Substitutions in a minibinder against a Vibrio SLATT domain protein

The target was a SLATT domain-containing protein from Vibrio, possibly represented here by a single domain. Its site combined the face of an N-terminal helix with later helices and a loop that offered backbone hydrogen bonds and a methionine beside an acidic patch.

Target sequence: MKDLVESQRKSLRNQIWFTRKTRIRTAERLLSNQFHSNVILIWYSFLTFAISIYALEKSNFIGQDRDVIMTIATGAVFSLSLFLPQLELKTRYENVKKNYIALHSLYVESAFCATKDDIIKVQEQYSELLNAVENQTRLDLLYFLQFDAASDCSMKNDFFDTLSVYLYLAIRTSAITLAYTLPPWLIMYYV

Starting minibinder, 63 residues: GPNYTPRQQRLYRKFKAAMRRGGGDPRETLEQFLAESDDDEEYSDEEIDQALDDMSPFYNLPR

A model of the two together, with the target as the first chain:
């Protein structure tokens, strides 16, 4: 009976620990996405403005489709400026951060569970915190296990988990790099 | 942080393999995977319950 309570307490504490660590990574991902999306929007707005100034000086810039192409570019940047705030990345980051701070407090409190009633109360609080914010992705957990866990836990990524993390990183890095570099490259083609 | 026995680590690797194959209920998926496995390890219902609890953060399972 006492061994069952101690086993349940240990399992609950392990679950809280993993959820907290994963939600730290979720918050980092949201903050990174907020940063890059904002910088990209400013960058595209500057490029559109710079092209507009250049077009005033060059009567043959782009040729006969100039007004259509510039209108489409301006409309695309404006549409992006309306869309990005709707993702609510900063608000989601702040909510996930509050959540993983609360999970840390619960983890500390759970160390003092002595009875089955104590475990039930902590489990109810954990369930509330689980449902209070968006779910983390499995990649958030695999990323944590790959790069941040070190010797802190015995759970390890297998080959497929590691492959998933590196594939995700490759795709993400490529997409961000293209978002920063492709529009100036296209502009240089027409100048 | 969390430390698991080698027996638990083997079960949790099997859980990951079972979930990669897909299926509906995680418990049924794991139990089917274990029944199809050709090793001799048998796991009690308590060990399977523990695996579902411990792996719940990995798969957003109900708690």
């Amino acid at each position: 009976m006492k061994d069952l309570v101690e086993s349940q307490r240990k399992s609950l504490r392990n679950q809280i620990w993993f959820t907290r660590k994963t939600r730290i990574r979720t918050a980092e991902r949201l903050l990174s996405n907020q940063f890059h999306s904002n910088v990209i929007l400013i960058w595209y707005s500057f490029l559109t403005f710079a092209i507009s100034i250049y077009a005033l000086e060059k009567s043959n810039f782009i040729g006969q489709d100039r007004d259509v192409i510039m209108t489409i570019a301006t409309g695309a940047v404006f549409s992006l400026s309306l869309f990005l705030p709707q993702l609510e990345l900063k608000t989601r980051y702040e909510n996930v951060k509050k959540n993983y701070i609360a999970l840390h407090s619960l983890y500390v409190e759970s160390a003092f569970c002595a009875t089955k009633d104590d475990i039930i109360k902590v489990q109810e609080q954990y369930s509330e915190l689980l449902n209070a914010v968006e779910n983390q992705t499995r990649l958030d957990l695999l990323y944590f296990l790959q790069f941040d866990a070190a010797s802190d836990c015995s759970m390890k990524n297998d080959f497929f988990d590691t492959l998933s993390v590196y594939l995700y990183l490759a795709i993400r890095t490529s997409a961000i790099t293209l978002a920063y570099t492709l529009p100036p490259w296209l502009i240089m083609y027409y100048v | 942080g969390p430390n698991y026995t080698p027996r638990q680590q083997r079960l949790y690797r099997k859980f990951k393999a079972a979930m990669r194959r897909g299926g509906g209920d995680p418990r049924e998926t794991l139990e089917q995977f274990l029944a199809e496995s050709d090793d001799d390890e048998e796991y009690s219902d308590e060990e399977i319950d523990q695996a579902l609890d411990d792996m719940s953060p990995f798969y957003n399972l109900p708690r």

All structures were predicted, and effects on binding were judged by calculation rather than by experiment. In the starting model, the binder's N-terminal loop lay against target F18 and S154, its first helix faced M155 and the acidic D158 and D161, and its third helix ran past S11 and Q15 toward R138. Each variant was compared with its parent, the best design up to that point.

(1) D to Q at position 53, in the third helix, scored about level with the parent and was not kept. The aspartate had only grazed target S11 and Q15, and the glutamine did likewise while also brushing Q8. The charge at this peripheral position appeared to matter little.

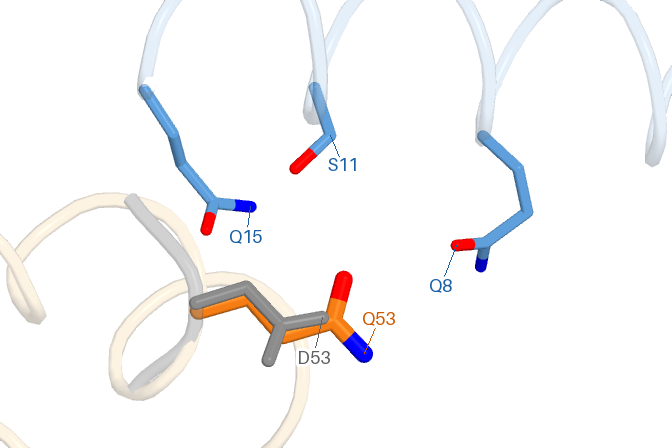
D to Q at position 53 near target Q8, S11 and Q15, with the old side chain gray, the new one orange and target residues blue. Here and below, any dashes link polar atoms that lie close in one sampled model; the text follows the consensus of the predictions, so the two can differ.

(2) Q to L at position 9, in the first helix, scored above the parent and was carried forward. The glutamine had lightly touched target S154, whereas the leucine also approached M155. A nonpolar side chain plausibly suited the neighboring methionine, although such faint contacts explained the gain only in part.

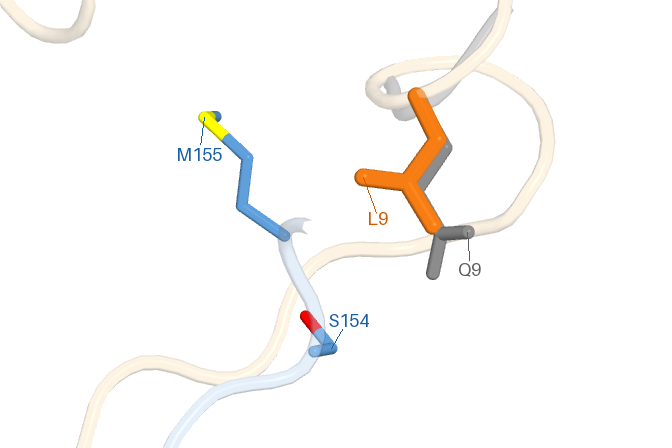
Q to L at position 9, with target S154 and M155.

(3) Y to F at both positions 4 and 12 was favored by the calculation, giving a new parent. In the N-terminal loop, F4 retained the packing against target F18 and M155 and the backbone hydrogen bond to S154, and added packing against N14. In the first helix, F12 still rested on target M155. Removing the hydroxyls may have suited this largely nonpolar patch, but neither substitution was tested alone.

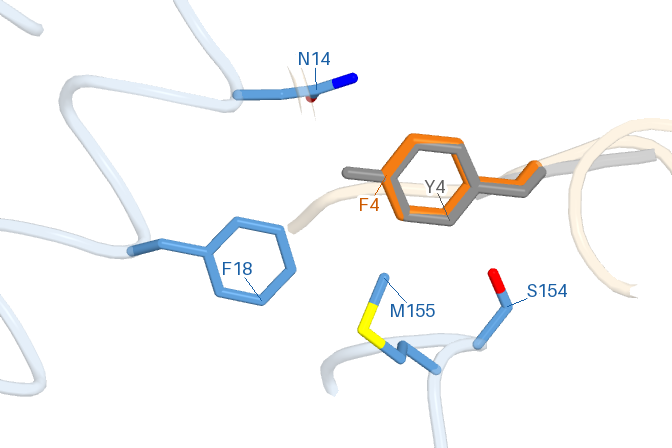
Y to F at position 4, with target N14, F18, S154 and M155.

(4) Q to Y at position 50 with R to Q at position 63 scored above the parent, and both were retained. In the third helix, Y50 replaced hydrogen bonds to target S7 and S11 with ring packing. The C-terminal R63, initially bonded to target Q15, only skimmed Q123 and S127 in the parent, whereas Q63 lay against target L130. Binder D54 also gained a hydrogen bond to target N14. Either substitution could have supplied the benefit.

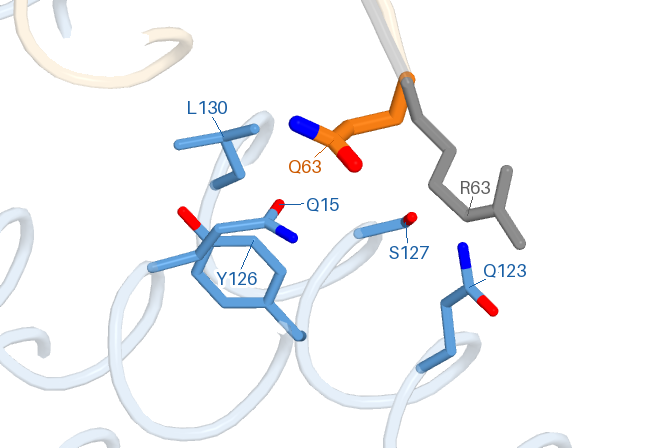
R to Q at position 63, with target Q15, Q123, Y126, S127 and L130.

(5) F to W at position 12 with N to Q at position 60 scored far below the parent and was discarded. W12 still met target M155, but Q60, in the C-terminal loop, lost the asparagine's packing against target N135 and its hydrogen bond to the Q136 backbone. Binder F58 gained contacts, while P2, D54 and P57 lost theirs with target C153, N14 and Q15, respectively. One or both larger side chains may have shifted the whole binder.

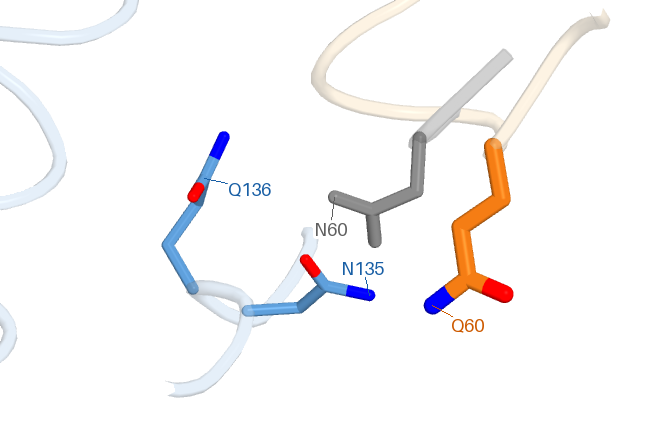
N to Q at position 60, with target N135 and Q136.

(6) Together, P to V at position 2, F to L at position 4 and Y to H at position 50 were strongly disfavored. No reliable complex was predicted, leaving the new contacts unknown. In the parent, P2 had nestled against target N14, W17, F18 and C153 and paired its backbone with S154. Losing the rigid proline and the F4 ring may have unsettled that loop, though H50 could also have contributed.

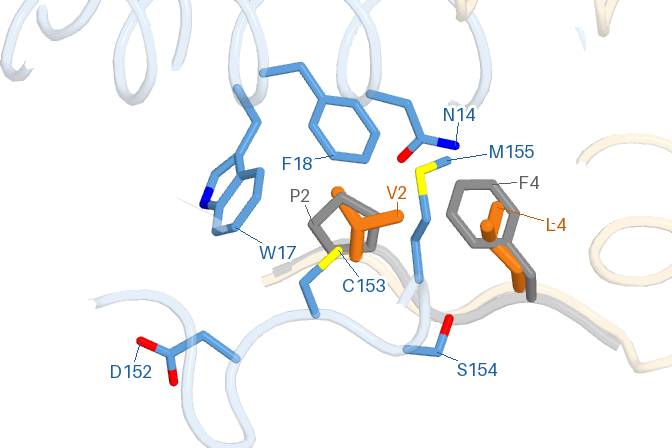
P to V at position 2 and F to L at position 4, with target residues including W17, F18, S154 and M155.

(7) F to M at position 12 left the result essentially unchanged, so the parent stayed. Methionine lay against target M155 as phenylalanine had, and binder Q63 picked up a contact with target Y126. A flexible nonpolar side chain apparently served as well as a ring here.

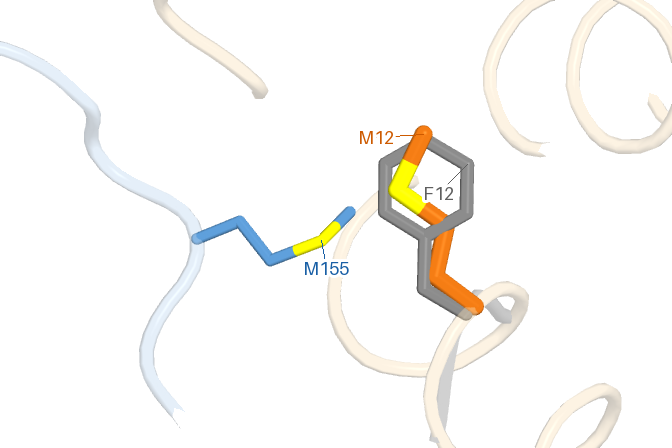
F to M at position 12, beside target M155.

(8) Y to F at position 50, D to Q at position 53 and F to M at position 58 jointly scored above the parent and were carried forward. Along the third helix, F50 extended its packing from target S7 and S11 to L4 and Q8, and Q53 formed a hydrogen bond to target Q8. M58 kept target L141 but exchanged F18, L145 and M155 for R138 and L142. Since Q53 alone had been neutral in variant 1, the gain probably involved the other substitutions or the combination.

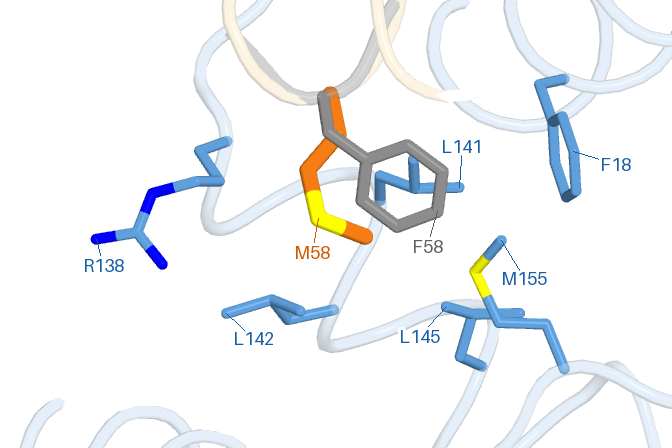
F to M at position 58, with target F18, R138, L141, L142, L145 and M155.

(9) L to R at position 9 with R to E at position 20 fell far below the parent, and the binder could not be placed reliably. L9 had by now settled against target M155, while R20, also in the first helix, had formed salt bridges with target D158 and D161 and leaned on F160. Glutamate would be expected to repel those aspartates, and arginine would put a charge beside the methionine. Either could have explained the loss.

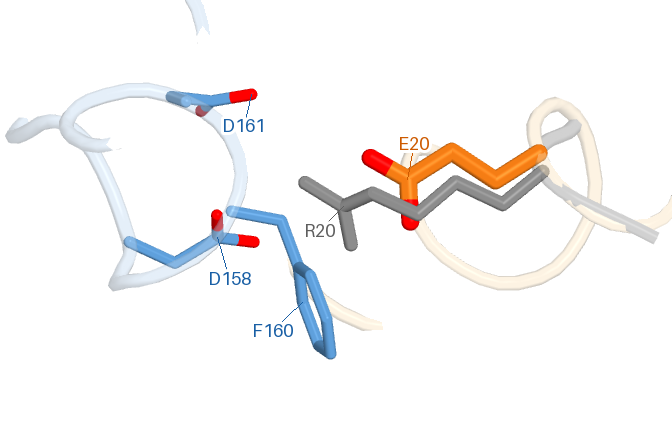
R to E at position 20, overlaid on the parent's pose, with target D158, F160 and D161.

(10) F to M at position 4 with E to K at position 46 was heavily disfavored and yielded no dependable model of the complex. E46, in the third helix, had scarcely reached target L4, whereas F4 had been seated among target N14, F18 and M155. Loss of the ring seemed the likelier cause, although the charge reversal could not be excluded.

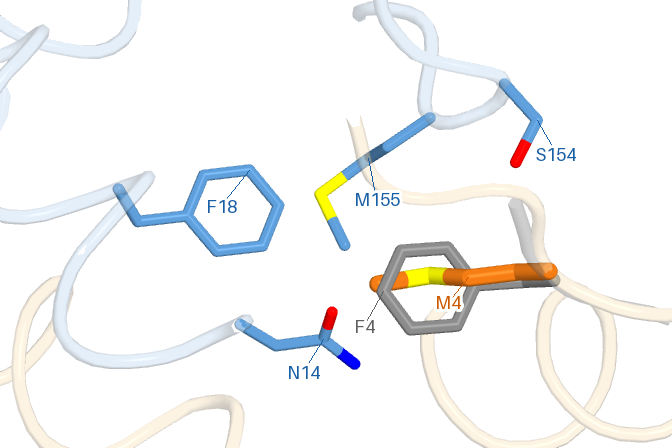
F to M at position 4, with target N14, F18, S154 and M155.

(11) With F to N at position 50 and P to I at position 57, the variant scored far below the parent. N50 offered a hydrogen bond to target S7 in place of broad packing. I57, in the third helix, kept target F18 but left Q15 for T19 and Q136. Binder E46 gained a hydrogen bond to target S7, but binder Q53, S56 and N60 lost theirs, suggesting that the helix had been reseated less favorably.

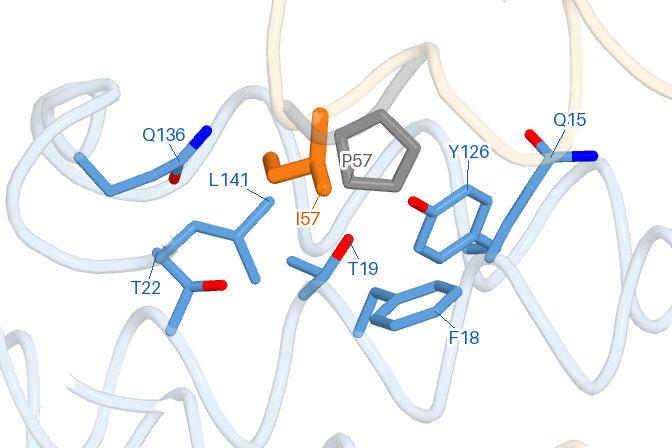
P to I at position 57, with target residues including Q15, F18, T19 and Q136.

(12) R to A at position 20 with M to Q at position 55 was strongly disfavored, and the binder's placement became uncertain. Alanine could not supply the salt bridges to target D158 and D161, and glutamine put a polar amide where M55, in the third helix, had met target M155. As in variant 9, the result was consistent with a need for R20 without isolating it.

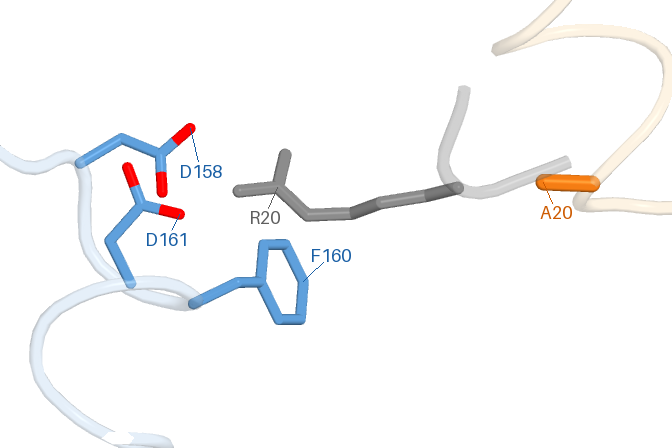
R to A at position 20, overlaid on the parent's pose, with target D158, F160 and D161.

(13) E to A at position 46 with Q to W at position 53 scored on a par with the parent and was not adopted. A46 made no stable contact, and W53 gave up the hydrogen bond to target Q8, merely brushing S11 and Q15. Binder F50 also lost touch with target L4. These interactions at the edge of the site appeared dispensable.

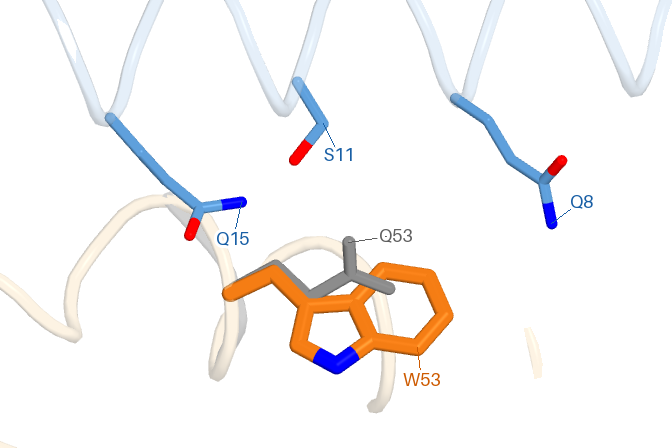
Q to W at position 53, with target Q8, S11 and Q15.

(14) F to Y at position 4 with F to Q at position 50, both returns to starting residues, scored below the parent. Y4 no longer packed against target N14, and Q50 traded the ring's packing for a hydrogen bond to target S11. Binder Q53 and D54 lost their hydrogen bonds to target Q8 and N14, respectively. This agreed with variants 3 and 4, though the two effects were not separated.

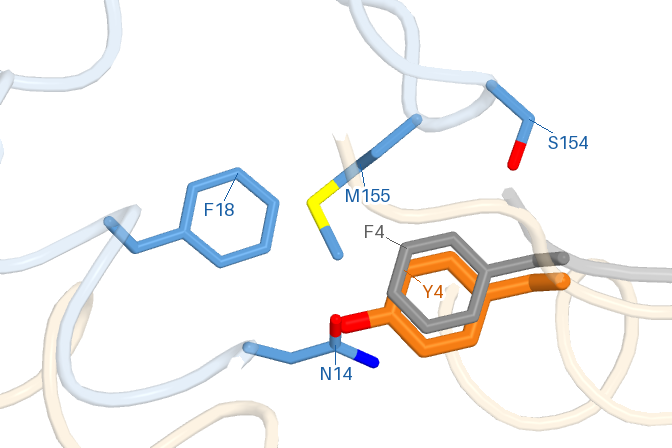
F to Y at position 4, with target N14, F18, S154 and M155.

(15) F to L at position 4, F to M at position 12 and Q to S at position 53 together scored far below the parent, with no trustworthy binding geometry predicted. M12 had been tolerated alone, and position 53 had accepted very different residues. The likeliest explanation was therefore that leucine could not replace the flat ring against target N14, F18 and M155.

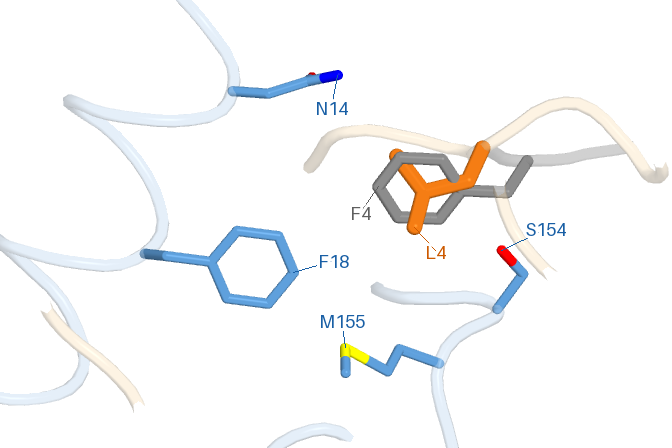
F to L at position 4, with target N14, F18, S154 and M155.

The best design overall was variant 8, which scored far above the start and had a confidently predicted interface. It carried the new residues F4, L9, F12, F50, Q53, M58 and Q63, the last now hydrogen-bonded to target Q15.

Final sequence: GPNFTPRQLRLFRKFKAAMRRGGGDPRETLEQFLAESDDDEEYSDEEIDFALQDMSPMYNLPQ

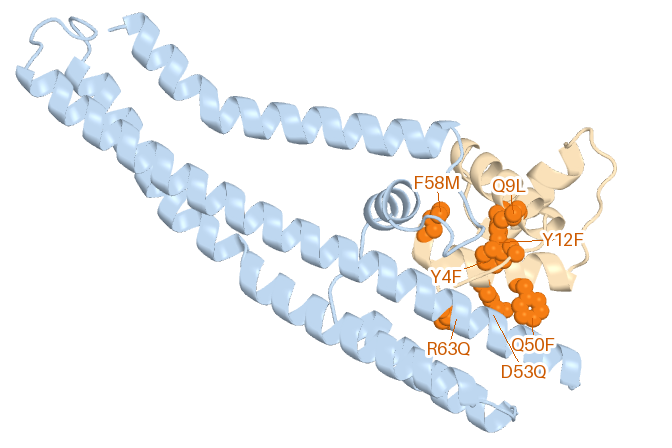
The final complex, with the target pale blue, the binder pale orange and side chains that differ from the start as orange spheres.

Against this target, the predictions favored a binder loop with proline at position 2 and phenylalanine at 4, covering target F18 and N14 and hydrogen-bonded through the backbone to S154. Around target M155, they favored nonpolar binder residues: leucine at 9, phenylalanine or methionine at 12, and methionine at 55. Basic binder residues K16 and R20 met the target's acidic patch, although K16 was never varied. Farther along the binder, the favored arrangement had an aromatic ring at 50 against the target's N-terminal helix, proline at 57, methionine at 58 against target L141 and L142, and hydrogen bonds from D54, S56 and N60. Position 53 was permissive.

The calculation disfavored every variant that lost the ring at 4, removed R20, replaced P2 or P57, put a smaller polar residue at 50, or combined W12 with Q60. Those substitutions always came with others, so the case for avoiding each remained an inference, best supported at position 4.